Mutations in a minibinder against an SRPBCC family protein

The target is an SRPBCC family protein from Halobellus.

Target sequence: MREVALSEFVLARPPAVHRALSPSEMVAAEGTFEIADTREDEAGTAIVASAPGVTVLLRFQPRENGLAYTAAGEVGPFDHLETEVTVEPERNGSRVTMRSTVSLNLPVPFADRIAAWKRRGELRRALDELVDSVP

Starting binder sequence: SLRARYESLLAYLQSALVDPLTGRNAGMDEDADNTPAGLARARRERYREVMTAIAVTREKLRNL

The predicted pose of the binder on its target:
Amino acid sequence: MREVALSEFVLARPPAVHRALSPSEMVAAEGTFEIADTREDEAGTAIVASAPGVTVLLRFQPRENGLAYTAAGEVGPFDHLETEVTVEPERNGSRVTMRSTVSLNLPVPFADRIAAWKRRGELRRALDELVDSVP
Amino acid sequence: SLRARYESLLAYLQSALVDPLTGRNAGMDEDADNTPAGLARARRERYREVMTAIAVTREKLRNL
């Protein structure tokens, strides 16, 4: 199991950054998957995301100061995928942290390491898009 | 199923092969060598590792 984390200062107050957090925009900005379906209920948002040959079900849960999601079900390559976004006050703005843990747990060399690199790139894209969406 | 997991893994690895950030921006680690030479070395190593993982995944699928 591998963990990746990125953090960046944003010159916007935490409520403004939190309002800009959107499950569908996060999946789109990460860039690996297209959104095939979105469902919302009282527990949160579920997104079916797909790429050629890969389908994942992502369950997003609201957090007091951000959001979190996991890959759910037995579809897709992940044995474990969990991501947490936190938005905390810092000086006159916000510190945004995106942290993800991932495991493929298959006897394939480098698989978890490759997933970690890919997750970090996906989170970089998501963080950049979030920053761009908050003036 | 185990076959479905390996098939998903193969497709996921193939997406990593073409992902520009997997092969280009090695600055994902704080200790990464972000000079042009360091980025080129990281890109080559990551490419080799992805190709190895793809080959092994195909072998696993053949043996199911």

All structures and binding effects described here are computed predictions, and none has been measured.

1. The predicted interaction between the target and the binder's E45L variant is unaffected. In the second helix, glutamate only grazes target R113, and leucine finds no lasting partner. The starting design remains the reference, the best design so far, on which each step builds.

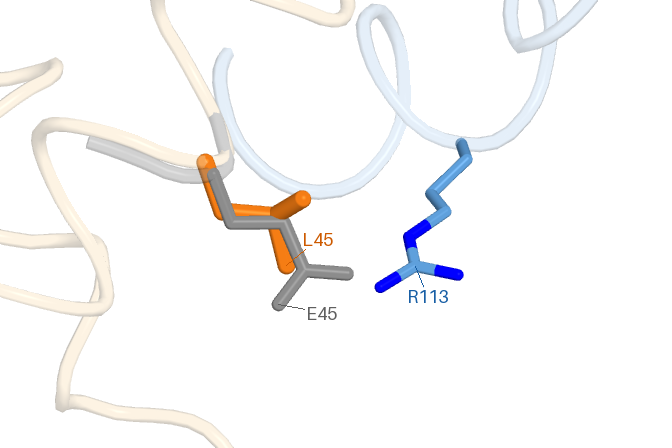
E45L beside target R113, with the old side chain in gray, the new one in orange and target residues in blue. Dashes in these pictures mark polar contacts in a single prediction; the discussion ignores those that don't recur across predictions.

2. On this prediction, A11R with V50I would make binding no different. In the first helix, arginine extends alanine's contact with target G53 to V54, while isoleucine in the second helix meets target I114 as valine did. The extra bulk is tolerated but not kept.

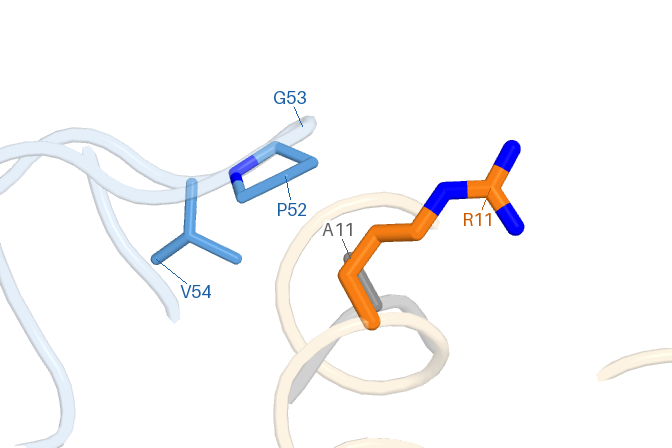
A11R with target P52, G53 and V54.

3. The D29E change is predicted to be neutral for binding. Neither acidic side chain holds a steady contact with the target from this position in the loop between the helices, and the reference stands.

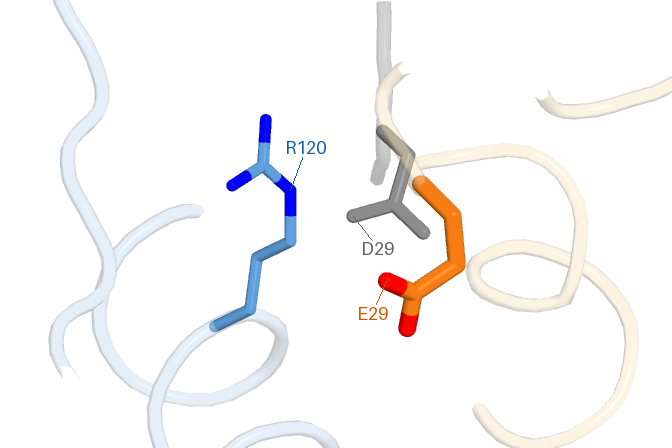
D29E with target R120.

4. Consider M28G. Relative to the reference, the modelled affinity is neither raised nor lowered. The loop methionine rests against target R120, whereas glycine only brushes target A5, suggesting that the methionine contact is dispensable.

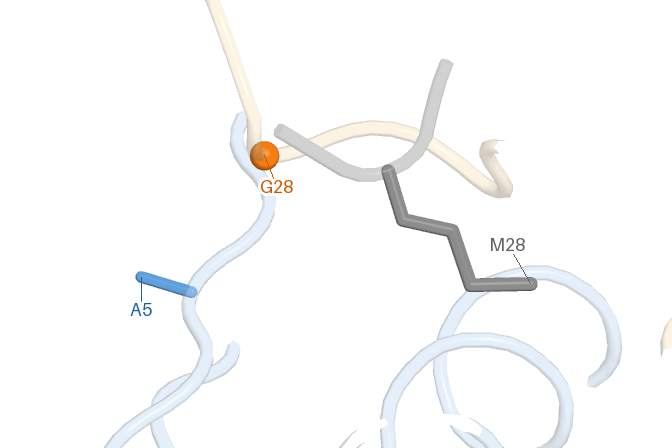
M28G with target A5, the old binder overlaid on the new pose.

5. The predicted interaction benefits from D29E together with E45R. Binder E29 now lies against target W117 and M28 reaches target R124, although R45 has no steady partner. Binder D19 loses its salt bridge to target R125, and E49 leaves target W117. Since D29E alone was neutral, the gain may come from E45R or from the combination. This variant becomes the reference.

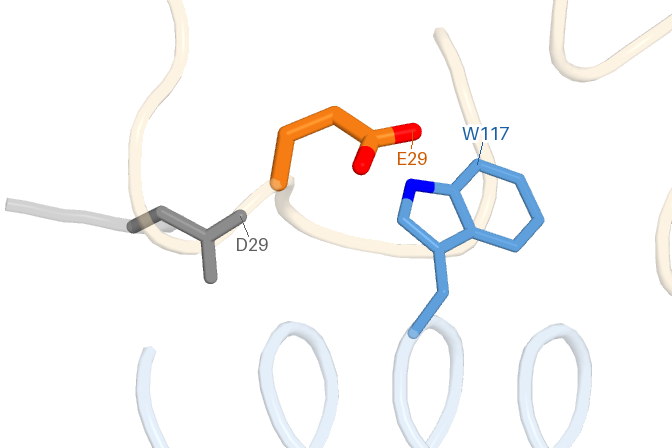
D29E with target W117, the old binder overlaid on the new pose.

6. On this prediction, G27T with A53L would make binding much weaker. The loop threonine only skims target W117. In the second helix, A53 lightly touches target V108, P109 and I114, whereas leucine presses against L106, V108, F110, A111 and I114. The pose shifts, and binder R5 loses its hydrogen bond to the target L104 backbone. Crowding is plausible, though G27T may contribute.

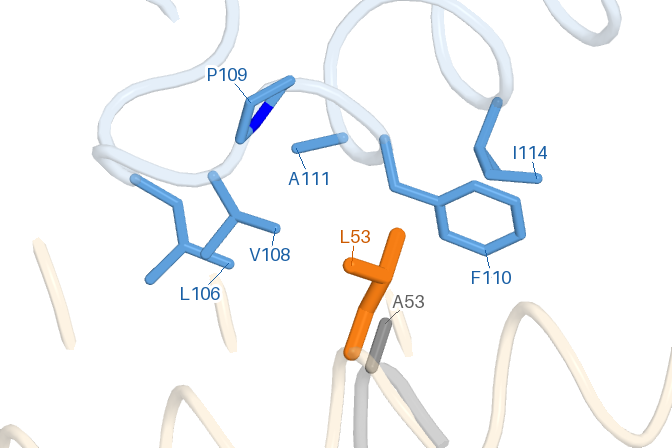
A53L with target L106, V108, F110, A111 and I114.

7. The S8F and A26Y changes together are predicted to hurt binding. Serine sits against target G76 and P77; phenylalanine keeps P77 and reaches T32, F33 and V54, while binder Y12 loses P77. In the loop, tyrosine meets target G121, but the backbone hydrogen bond from A26 to target R125 disappears. Either loss could outweigh the added packing.

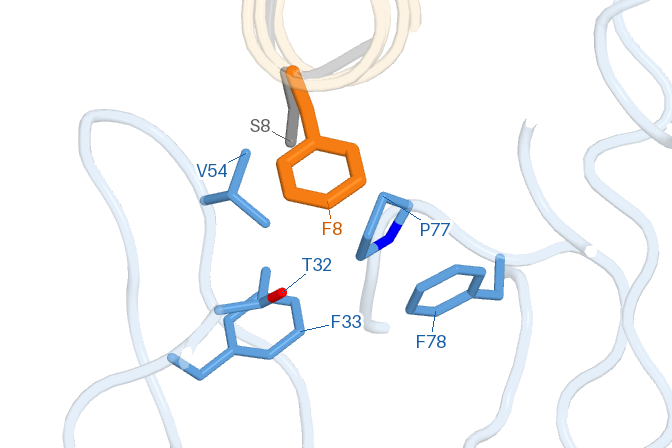
S8F with target T32, F33, V54 and P77, the old binder overlaid on the new pose.

8. Consider R46Q with A53E. The computed affinity falls far below that of the reference. Glutamine retains arginine's contact with target W117. Glutamate places a charge against the nonpolar target V108, F110 and I114, and binder E49 and T52 lose F110. Burying that charge is probably costly, but the two mutations are not separated.

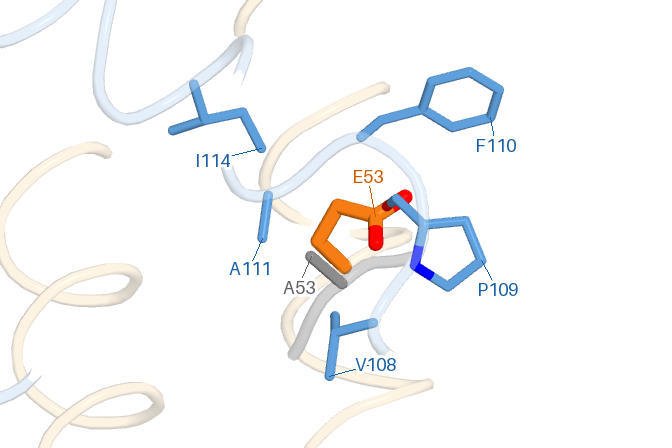
A53E with target V108, F110 and I114.

9. The predicted interaction between the target and the A53I variant suffers. Isoleucine fits against target V108, F110 and I114 more extensively than alanine, yet binder L9, Y12 and E29 lose target V108, A115 and W117, respectively. This single mutation suggests that position 53 has little spare room, even for a hydrophobic group.

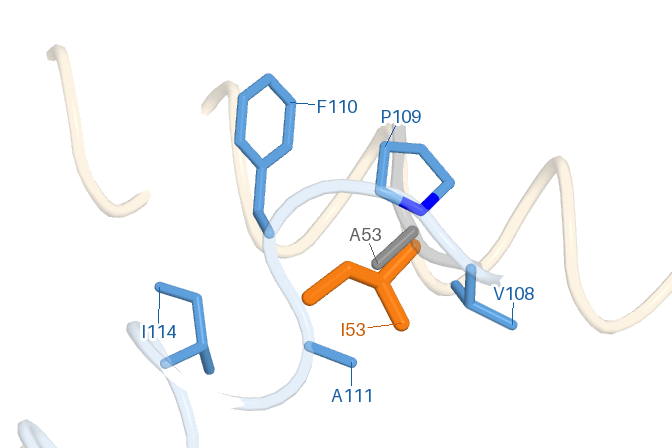
A53I with target V108, F110 and I114.

10. On this prediction, A26D with A53G would make binding weaker. Aspartate has no lasting contact, and the backbone hydrogen bond to target R125 is again lost. Glycine gives up alanine's light contact with target I114 and may destabilize the helix. Either mutation could be responsible.

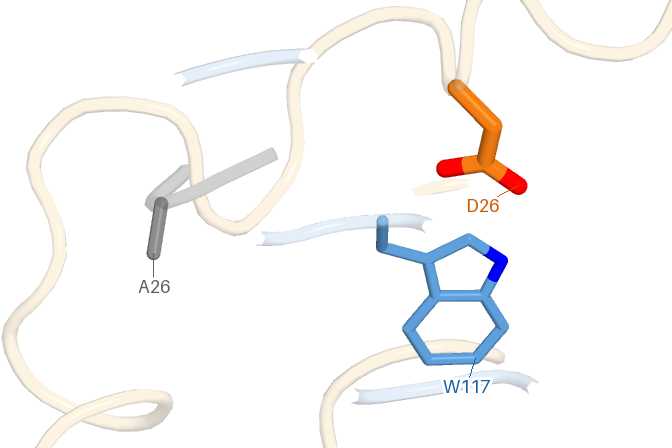
A26D with target W117, the old binder overlaid on the new pose.

11. The L9A and E29Y changes together are neutral for predicted binding. Leucine lies against target L106 and V108, whereas alanine only grazes P77 and L106. Tyrosine takes over glutamate's contact with target W117. Both may be tolerated, or one may offset the other, and neither is retained.

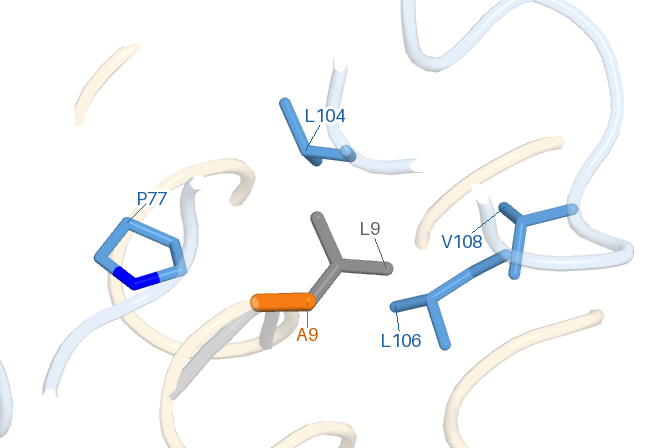
L9A with target P77, L104, L106 and V108.

12. Consider Y12L with E29D. Relative to the reference, the expected affinity is lowered. The tyrosine spans target P77, F78, A115 and K118, of which leucine keeps only F78 and K118. The shorter aspartate scarcely reaches target W117. Both mutations reduce packing, so the loss cannot be assigned to one.

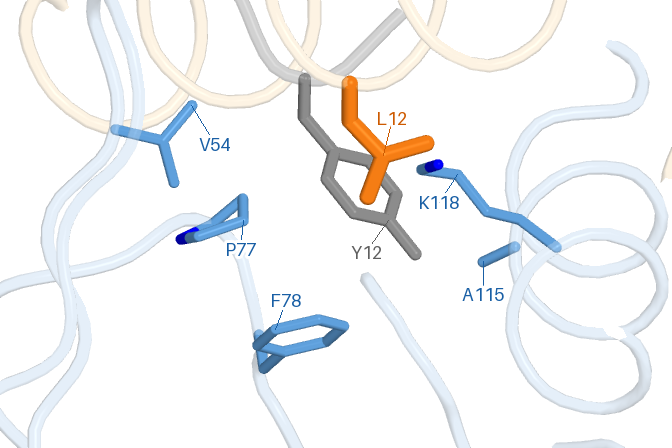
Y12L with target P77, F78, A115 and K118.

13. The modelled interaction suffers with S8V and L13Q. Valine preserves serine's contacts with target G76 and P77 and adds V54. Glutamine loses leucine's contact with target I114 and only brushes V108. Removing a hydrophobic partner from I114 is a plausible cause, though L13Q is not tested alone.

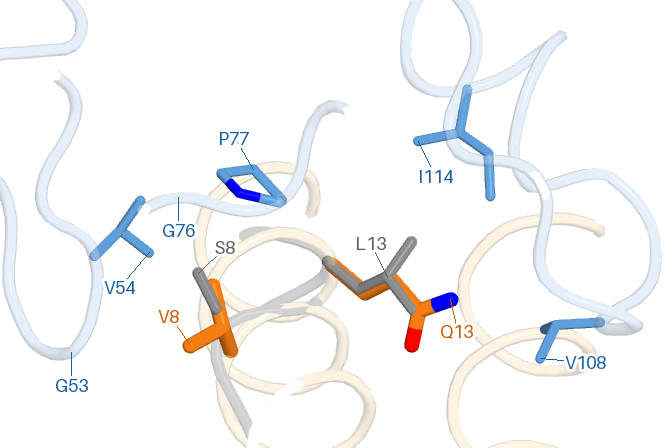
S8V and L13Q with target V54, G76, P77, V108 and I114.

14. On this prediction, L21R would make binding weaker. The first-helix leucine has no steady target contact in the reference, while arginine hydrogen-bonds to the target G31 backbone. However, binder M28 loses target R120 and R124. Since M28G was tolerated earlier, these contacts do not fully explain the result.

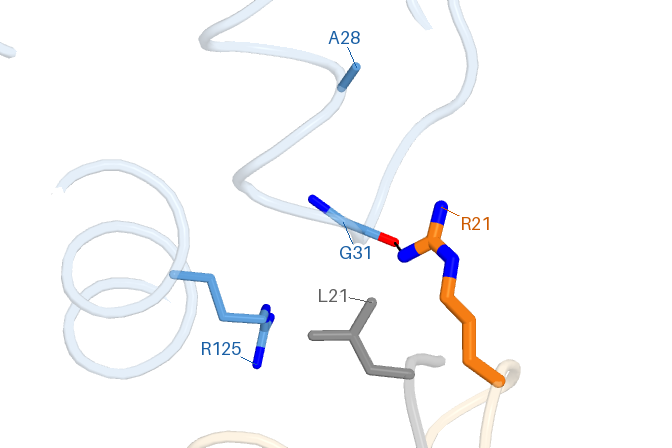
L21R with target A28, G31 and R125.

15. The R5K change is neutral for computed binding. Arginine bonds to the target L104 backbone and lies against L106; lysine bonds instead to the target backbone at G76 and F78. One anchor apparently substitutes for the other, and R5 stays.

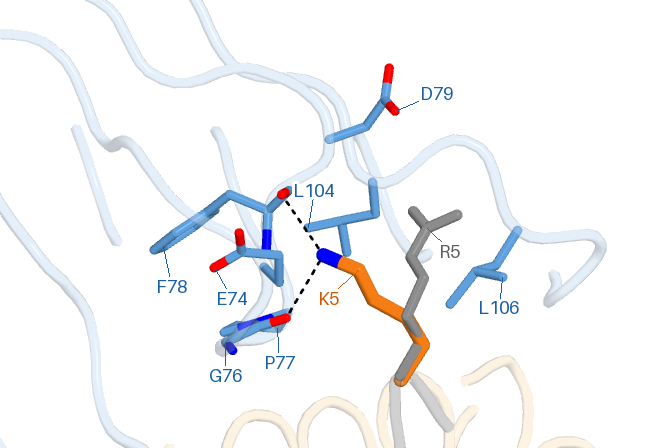
R5K with target G76, F78, L104 and L106.

16. Consider K60E. Relative to the reference, the predicted affinity is lowered. Late in the second helix, lysine rests against target P107, which glutamate hardly reaches. Lysine's longer hydrocarbon stem may suit the proline ring, although the charge reversal could also matter.

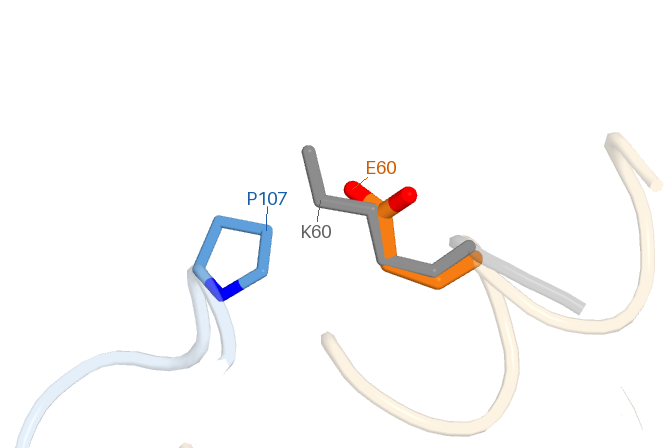
K60E with target P107.

17. The predicted interaction between the target and the P20V variant benefits. Proline has no steady contact, whereas valine sits against target W117. Binder R24 also gains contact with target G31, R46 bonds to the target R113 backbone, and V56 meets target V108. Valine probably helps by covering the indole ring, and removing proline may let the end of the first helix settle differently. This variant becomes the reference.

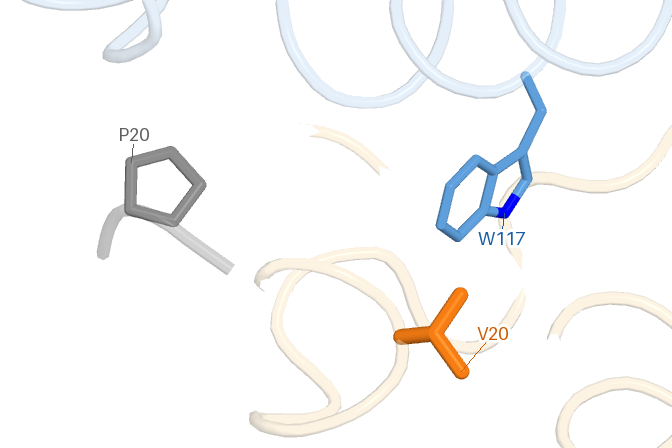
P20V with target W117, the old binder overlaid on the new pose.

18. On this prediction, R24K with M28D would make binding no different. In the loop, lysine keeps arginine's hydrogen bond to the target G31 backbone and remains near the like-charged target R125. Aspartate retains methionine's contacts and adds a salt bridge to target R124. Binder E29 loses target W117 and R46 loses its backbone bond to target R113, perhaps cancelling the gain. The reference is unchanged.

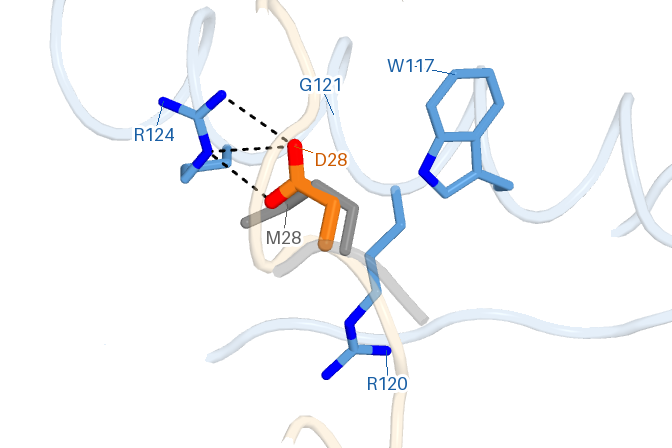
M28D with target W117, R120, G121 and R124.

19. The A16G and K60R changes together are predicted to be neutral for binding. Alanine lies against target K118, which glycine only grazes. Arginine replaces lysine's packing against target P107 with a hydrogen bond to its backbone, so a long basic residue still engages the proline. Neither mutation is carried forward.

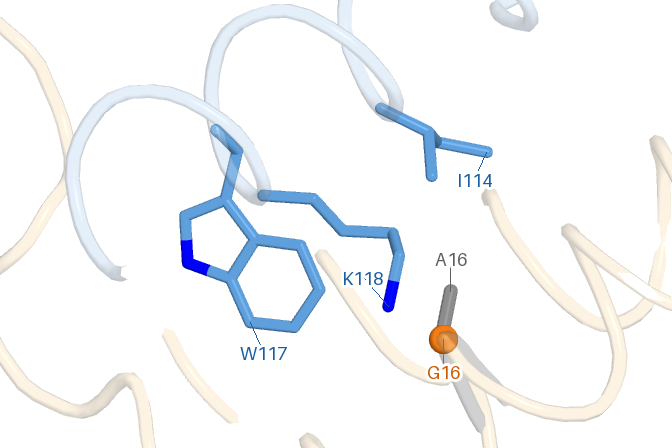
A16G with target I114, W117 and K118.

The best design is that of step 17, carrying P20V, D29E and E45R. Its interface is modelled with confidence, and it is predicted to bind far better than the starting design.

Final binder sequence: SLRARYESLLAYLQSALVDVLTGRNAGMEEDADNTPAGLARARRRRYREVMTAIAVTREKLRNL

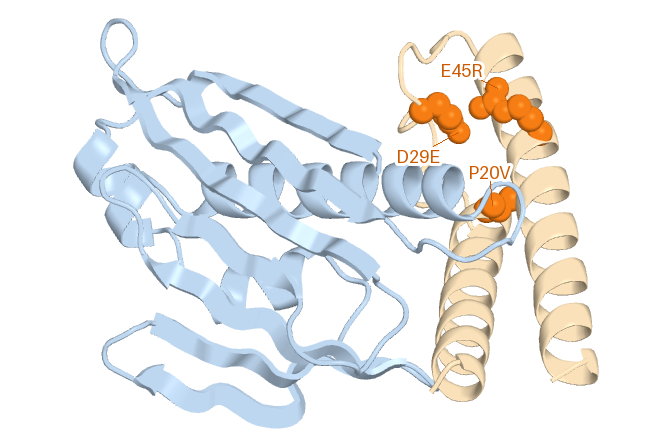
The final complex, with the target in pale blue, the binder in pale orange and the side chains that differ from the start as orange spheres.

The predictions favor a binder that covers the target's hydrophobic L106–F110 loop and the adjoining helix bearing I114 and W117. Binder Y6, L9, T52 and V56 meet the loop, and L13 and V50 supply nonpolar partners for target I114. Target W117 is surrounded by binder side chains including V20, E29 and R46, with valine at position 20 the one improvement traced to a single mutation. Less firmly, the results favor a large aromatic residue at binder position 12, against target P77 and F78, and retention of alanine at position 26.

Around this core, the favored design has acidic D19 and E49 paired with target K118 and R113, and long basic residues at positions 5 and 60 that reach the target backbone or P107. Binder positions 11 and 28 appear permissive. The predictions argue against replacing binder A53, especially with a bulky or charged residue, and against arginine at 21 or glutamate at 60. Additional contacts are of little predicted value when they displace those already in place.